Q: What is the starting design, and how does it sit on its target?

A: It is a 70-residue minibinder against the mitochondrial inner membrane protease ATP23 from an alga of the Closterium peracerosum-strigosum-littorale complex. All the structures and binding outcomes here come from computation, and none is a measurement.

Target sequence: MLARCLRWNPTVRFLRESLERAGCPVGDEFFAARRCDEQAGGGFMPGEGVVVCANHVASQDEVNVVVAHELVHALDHCRAANLAWPDLQHHACSEIRAANLSGACHMHREFATRGSDFAFRNGHPQCVRRKAQLSVAMNPFCTQPTPATADGSSSNSNASGDSSSSSSSSSSSSSTACMARARGAVDAVWDVCYRDTTPFDRIP

Starting binder: NEWEEIVEKMRKILKKSKKVVPKKEADEVEEVMEQSIKKAKNLRELRRLYRFFKMVMLFDIDRDRRERRQ

The predicted pose of the binder on its target:
């Protein structure tokens, strides 16, 4: 599945070409498929590469989405001298871009209940927003607020299959506060980052 | 055991990261990392923390290498 992804998937090929133009070329050795102890479809690690977790992905489409998602993070890492993952807004921006450009929300719409008014009403943008919020809520730095703690409208949502940091485990005592801060960070960067489809000219 | 192995890996990468970031930033990351480890309830949470903090610290190490090649 990984070899077919790298050879055949047009989104992945374009991302690899874009990384090369940005000065961060990625050869086939940058990618590996292995079993992962983590609950994730894959991951990107600067200086190490992209891993696809073979025990957590079951289809060619899932592999393609995971690889594209991680390559968007790699491009953000390559291009942005000031990208800092402890910063919730920086994290949110890269997660918005990764969810928007990987096809994760295309697959989500295809497998979601057809005819559901909620899914139809705000399909792709709401899917991207939710995935980014869930990822940022898992950021350990979400518990480092400014002196004023964010309110907490609590939301009961399940994260699915995000490869970069999707895990259902956050400390229960700060989950509501972390979700509120995640929403705030996503809202603060939404217009800029959702519209930033670099390196594509539109959402692939 | 696996818990102690993961914690040791995190601290090892932290030592490398401290060489390439300002002390103030490194101390902030260390404090948040150690508090997060204390709050982790199970191996699943600890593995999630490991992935996140590894990414943060390798990001800084890789950025430093690229800047030095100039």

The binder's third helix makes most of the contact. Its Phe52 and Phe53 rest against the target's Pro140 and Phe141, as does Val32 from the second helix. Its middle crosses the target's Met45, Pro46, Glu48 and Trp85, and its far end hydrogen bonds to the target's His77 and Ala81.

Q: Which direction does the predicted affinity move with Met55Phe/Arg63Lys in the binder?

A: Steeply downward. In the starting design, Met55 lies against the target's Met45 and Trp85, and Arg63 hydrogen bonds to the backbone of the target's Ala81. The variant has no reliable docked position. A rigid ring may fit poorly where flexible methionine sits, or lysine may miss the backbone bond, but the trial cannot separate the two.

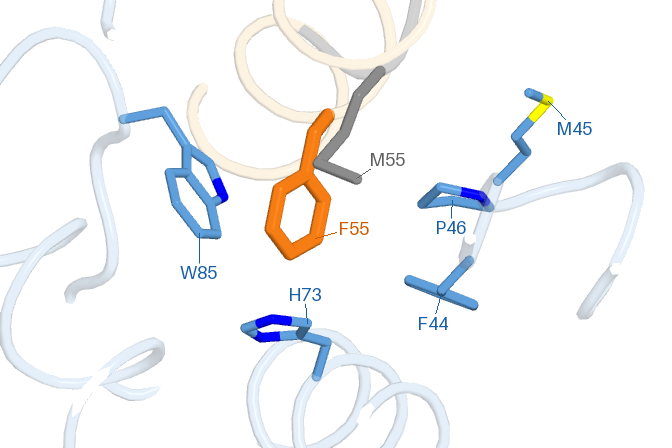
Met55Phe near the target's Met45 and Trp85, with the old side chain gray, the new one orange and target residues blue. Dashes in these pictures mark polar contacts in a single prediction; the description keeps to bonds found in a majority of the models.

Q: What is the predicted binding consequence of Glu45Ser/Arg66Tyr?

A: Decline, and a large one. The binder's Glu45 only grazes the target's Ser169 and Ser170, while Arg66 hydrogen bonds to the backbone of the target's His77. After the swaps, the binder finds no convincing placement. Losing arginine's long reach and hydrogen bond donors seems the likelier cause, though neither swap appears alone.

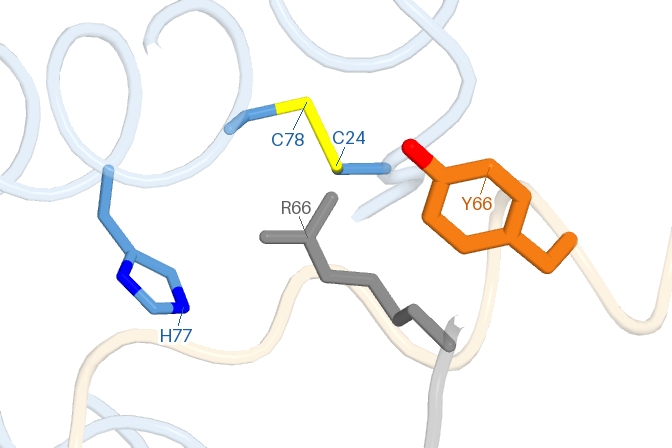
Arg66Tyr near the target's Cys24, His77 and Cys78, with the variant laid onto the earlier pose.

Q: Is Glu45Phe/Arg48Gln predicted to sacrifice binding strength?

A: Yes, a great deal of it, and the docking becomes uncertain. The binder's Arg48 originally leans on the target's Met138, which the shorter glutamine may not reach. Phenylalanine at binder position 45 also puts a greasy ring beside a polar, serine-rich stretch of the target. Either could be responsible.

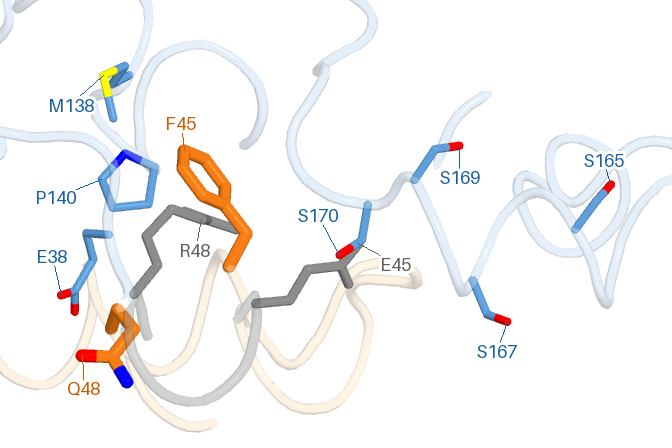
Arg48Gln and Glu45Phe with the target's Met138, Ser169 and Ser170.

Q: Which way does the expected affinity go with Lys41Glu/Arg51Phe?

A: Far down, with no dependable pose left. The binder's Lys41 is in a loop and has no lasting contact with the target. Arg51, however, hydrogen bonds to the backbone of the target's Gly42 and rests on its Met45. A phenylalanine side chain cannot make that bond, which makes it the stronger suspect, although the charge reversal may contribute.

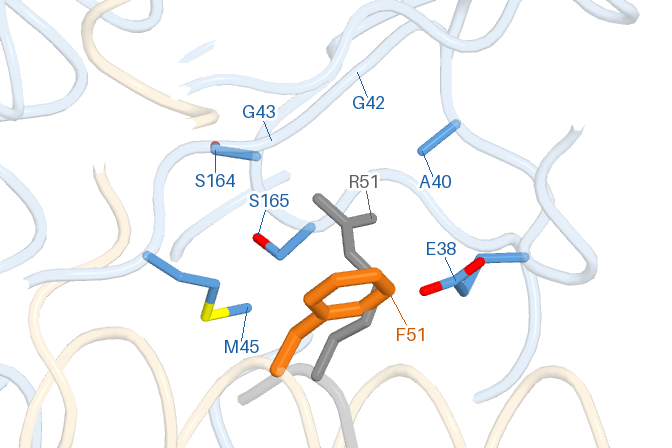
Arg51Phe near the target's Gly42 and Met45, with the variant laid onto the earlier pose.

Q: What verdict describes the modelled effect of Phe59Met/Arg63Asn on binding?

A: Improvement, by a wide margin. The binder's Phe59 touches the target's Pro46, His77 and Leu83; methionine keeps Pro46 and His77 but trades Leu83 for Trp85. Asn63 retains the hydrogen bond to the backbone of the target's Ala81 and also nestles against that residue. A flexible hydrophobic chain and a shorter polar one may let the helix settle more snugly, though the credit belongs to the pair. Both swaps carry forward into the best design so far.

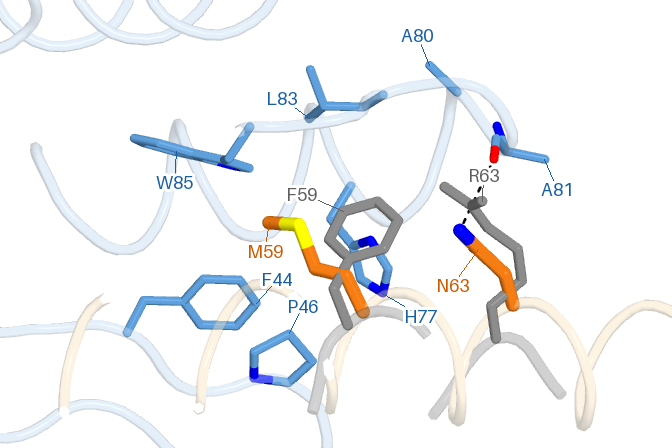
Phe59Met and Arg63Asn among the target's Pro46, His77, Ala81, Leu83 and Trp85.

Q: Does adding Phe53Leu/Asp62Glu to that design cost predicted binding strength?

A: Yes, heavily. The binder's Phe53 sits against the target's Pro140 and Phe141, and Asp62 hydrogen bonds to the target's His77. The swaps look conservative, yet the variant has no trustworthy placement. Leucine lacks the flat face that suits proline and aromatic rings, and glutamate's extra carbon may misplace the acid group. Their separate effects are unknown.

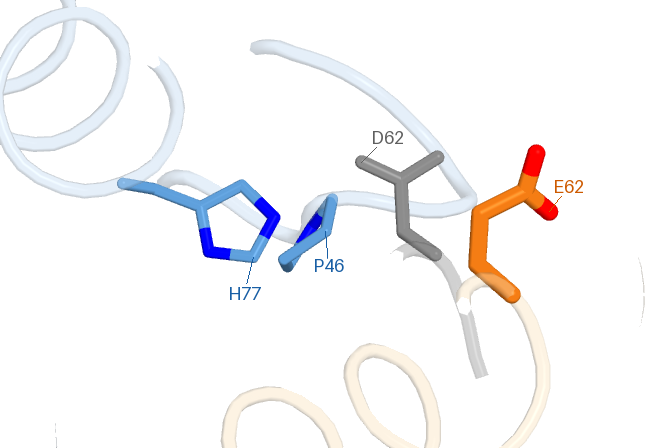
Asp62Glu beside the target's Pro46 and His77.

Q: Where does the computed affinity head with Leu58Ala?

A: Sharply downward. In the best design so far, Leu58 covers the target's Met45, Pro46 and Glu48. Alanine reaches only Pro46, and the binder's Arg51 also loses its contact with Met45. Since this is a lone swap, it suggests that leucine's bulk both fills this patch and helps seat the neighboring part of the helix.

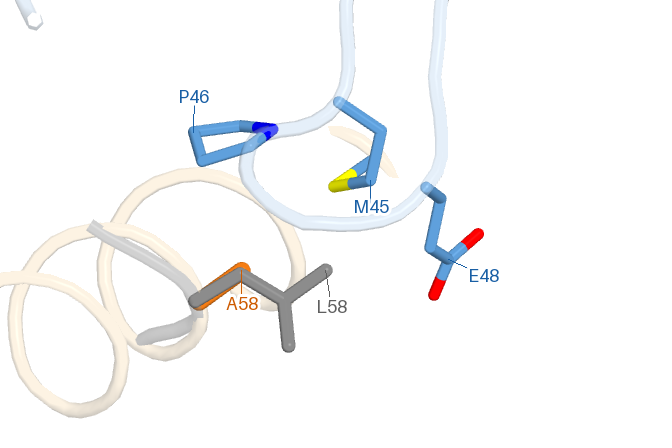
Leu58Ala against the target's Met45, Pro46 and Glu48.

Q: What does Lys54Tyr do to predicted binding?

A: Decline, a severe one. The binder's Lys54 lies along the target's Met45 and forms a salt bridge with its Glu48. With tyrosine, no credible complex emerges. Lysine offers a hydrocarbon stem for the methionine and a positive tip for the glutamate, so the missing charge, the ring's bulk or both could explain the loss.

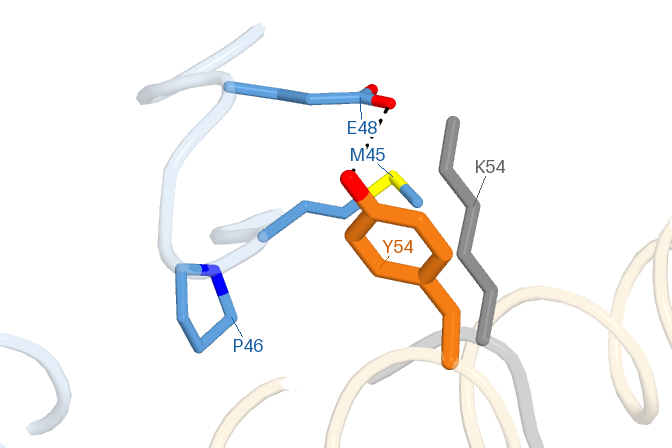
Lys54Tyr next to the target's Met45, Pro46 and Glu48.

Q: Does Asn63Leu give up any predicted binding strength?

A: Yes, much of it, and the binder no longer docks reliably. Asn63 both touches the target's Ala81 and hydrogen bonds to its backbone. Leucine is similar in size but has no polar group, so that bond probably matters. Polarity may not be sufficient, given the poor result with lysine here, but that trial includes a second swap.

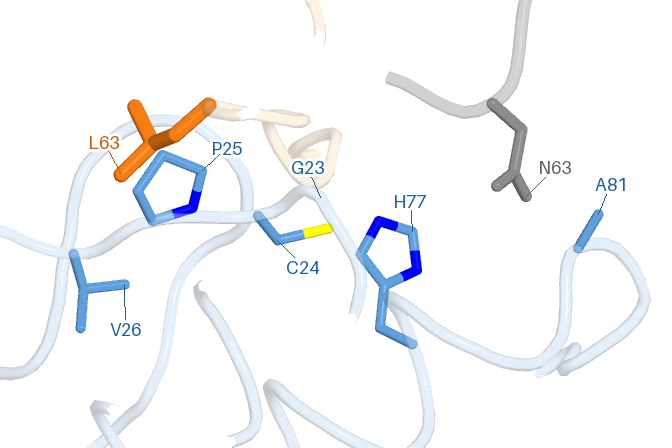
Asn63Leu near the target's His77 and Ala81, with the variant laid onto the earlier pose.

Q: Which direction does the modelled affinity take with Lys12Glu/Glu67Arg?

A: Upward, clearly. Binder position 12 is in the first helix and position 67 is near the end of the third. Neither holds a steady contact with the target before or after, so the contacts do not explain the gain. An effect on charge distribution or helix stability is possible but speculative. Both swaps join the best design so far.

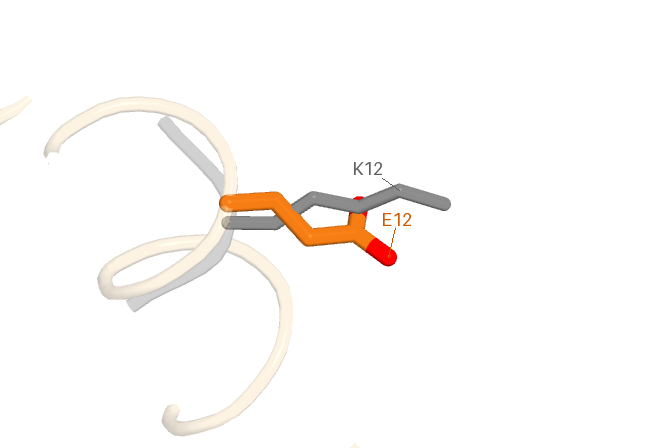
Lys12Glu, with no target residue close enough to be drawn.

Q: What is the prediction for binding with Phe52Leu/Asp62Val?

A: Decline, and a steep one. The binder's Phe52 sits among the target's Trp85, Asn139, Pro140 and Phe141, and Asp62 bonds to its His77. The variant has no settled pose. Leucine probably fills the ring-lined site less well, while valine cannot make the side-chain hydrogen bond and is a poor helix former. The blame cannot be divided.

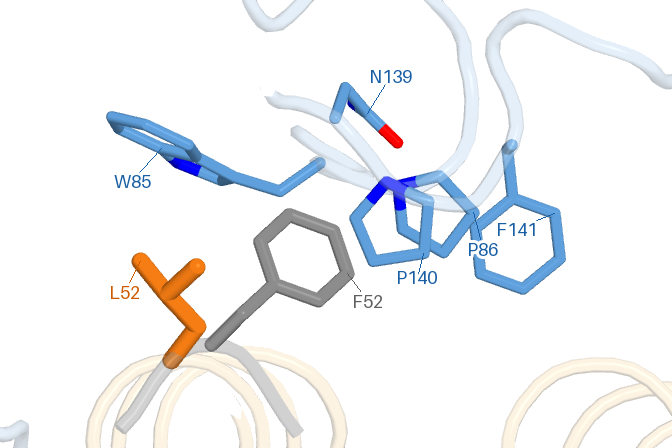
Phe52Leu among the target's Trp85, Asn139, Pro140 and Phe141, with the variant laid onto the earlier pose.

Q: Is binding strength expected to suffer with Arg66Val?

A: Yes, badly. In the best design so far, Arg66 hydrogen bonds to the backbone of the target's His77 and Cys78 and also rests on Cys78. Short, nonpolar valine leaves the placement unresolved. This swap stands alone and agrees with the earlier tyrosine variant, suggesting that a long hydrogen bond donor anchors this end of the helix.

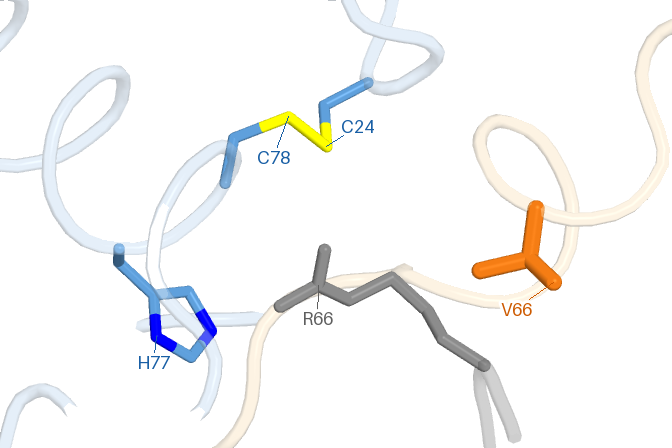
Arg66Val near the target's Cys24, His77 and Cys78, with the variant laid onto the earlier pose.

Q: How does the predicted affinity shift with Lys54Met?

A: Strongly downward, with no reliable docking. Methionine is long and flexible like lysine and could in principle still lie on the target's Met45, but it cannot form the salt bridge to the target's Glu48. Taken with the tyrosine result, this points to the positive charge as the important feature.

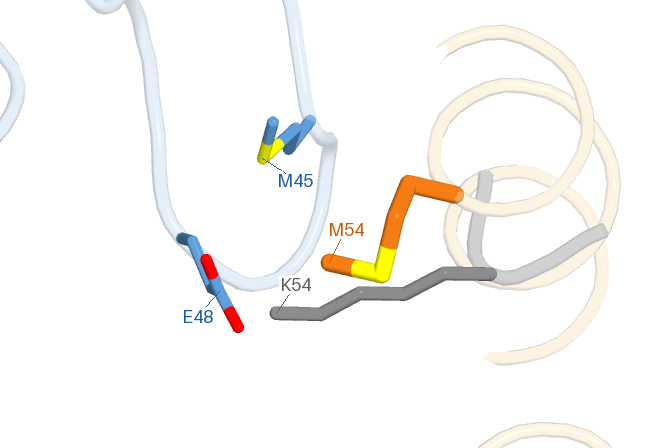
Lys54Met beside the target's Met45 and Glu48.

Q: Summed up, what is the computed effect of Arg47Lys/Phe52Val on binding?

A: Decline, again large. The binder's Arg47 rests on the target's Asp37, and Phe52 occupies the site between its Trp85 and Phe141. The variant adopts a different pose, in which neither new residue keeps a steady hold on the target. Both trials that shrink Phe52 fare poorly, hinting that its ring helps position the binder, but each includes another swap.

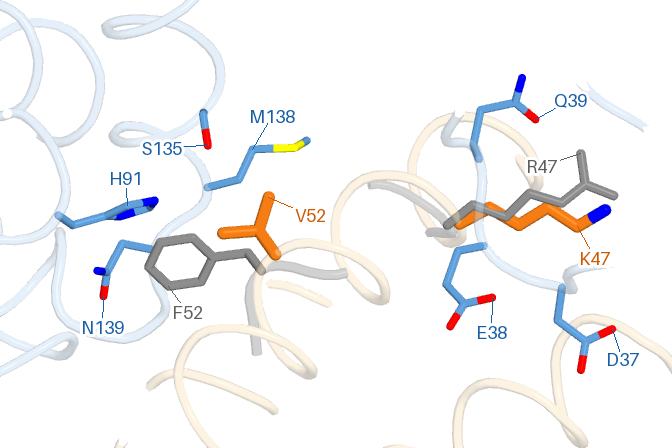
Phe52Val and Arg47Lys with the target's Asp37, Met138 and Asn139, the old binder laid onto the new pose.

Q: Does Arg51Ala/Leu58Lys sacrifice modelled binding strength?

A: Yes, to a large degree, and no convincing pose remains. In the best design so far, Arg51 has a salt bridge to the target's Glu38 as well as its Gly42 and Met45 contacts, and an alanine side chain can supply none of these. Lys58 might seem suited to the target's Glu48, but it also brings charge to the nonpolar Met45 and Pro46. Either swap could account for the loss.

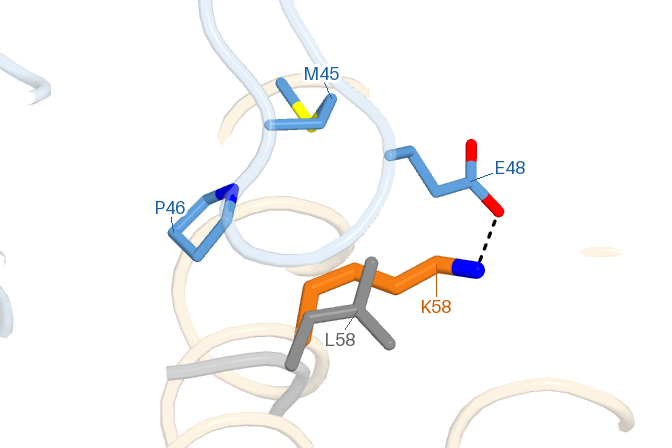
Leu58Lys against the target's Met45, Pro46 and Glu48.

Q: Which way does the expected affinity move with Glu28Arg?

A: Upward, by a clear step. Glu28, in the binder's second helix, only brushes the target's Phe141, whereas arginine lies against it. A long, positively charged side chain suits an aromatic face better than an acid does, which plausibly explains the gain. The swap is kept.

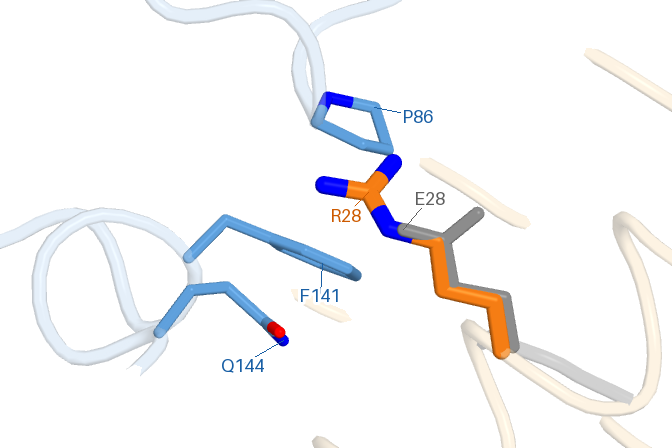
Glu28Arg near the target's Pro86, Phe141 and Gln144.

Q: Which design is best overall?

A: The one carrying Lys12Glu/Glu28Arg/Phe59Met/Arg63Asn/Glu67Arg. It is predicted to bind far better than the start, and its interface is modelled with confidence.

Final binder: NEWEEIVEKMREILKKSKKVVPKKEADRVEEVMEQSIKKAKNLRELRRLYRFFKMVMLMDIDNDRRRRRQ

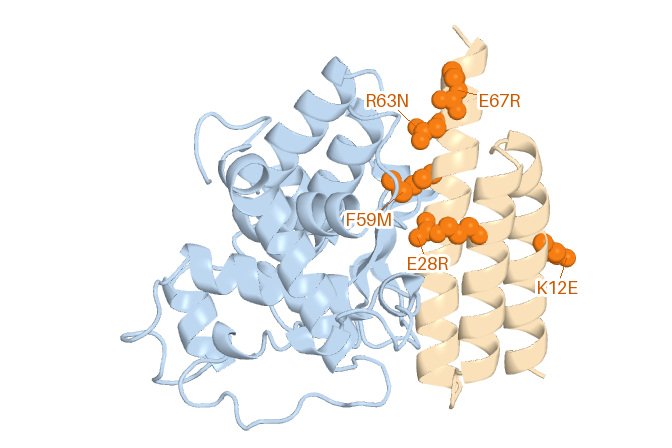
The final complex, with the target pale blue, the binder pale orange and side chains that differ from the start as orange spheres.

Q: What does this target want from a binder?

A: The predictions favor a helix with a hydrophobic middle and well-placed polar anchors. Single swaps give the firmest guidance. They support a positive charge at binder position 54 for the target's Glu48, and leucine's bulk at 58 over its Met45 and Pro46. They also support asparagine at 63 and arginine at 66 for the target backbone at Ala81, His77 and Cys78, and arginine at 28 against its Phe141.

Paired swaps suggest, less firmly, keeping the binder's Phe52 and Phe53 against the target's Pro140 and Phe141, its Met55 and Met59 beside the target's Trp85, its Arg51 at the target's Gly42, and its Asp62 at the target's His77. Glu12 with Arg67 is also favored, for reasons the contacts leave open.

The predictions weigh against shrinking the hydrophobic contact residues, removing the charge at binder position 54, and putting nonpolar side chains where the binder bonds to the target's backbone.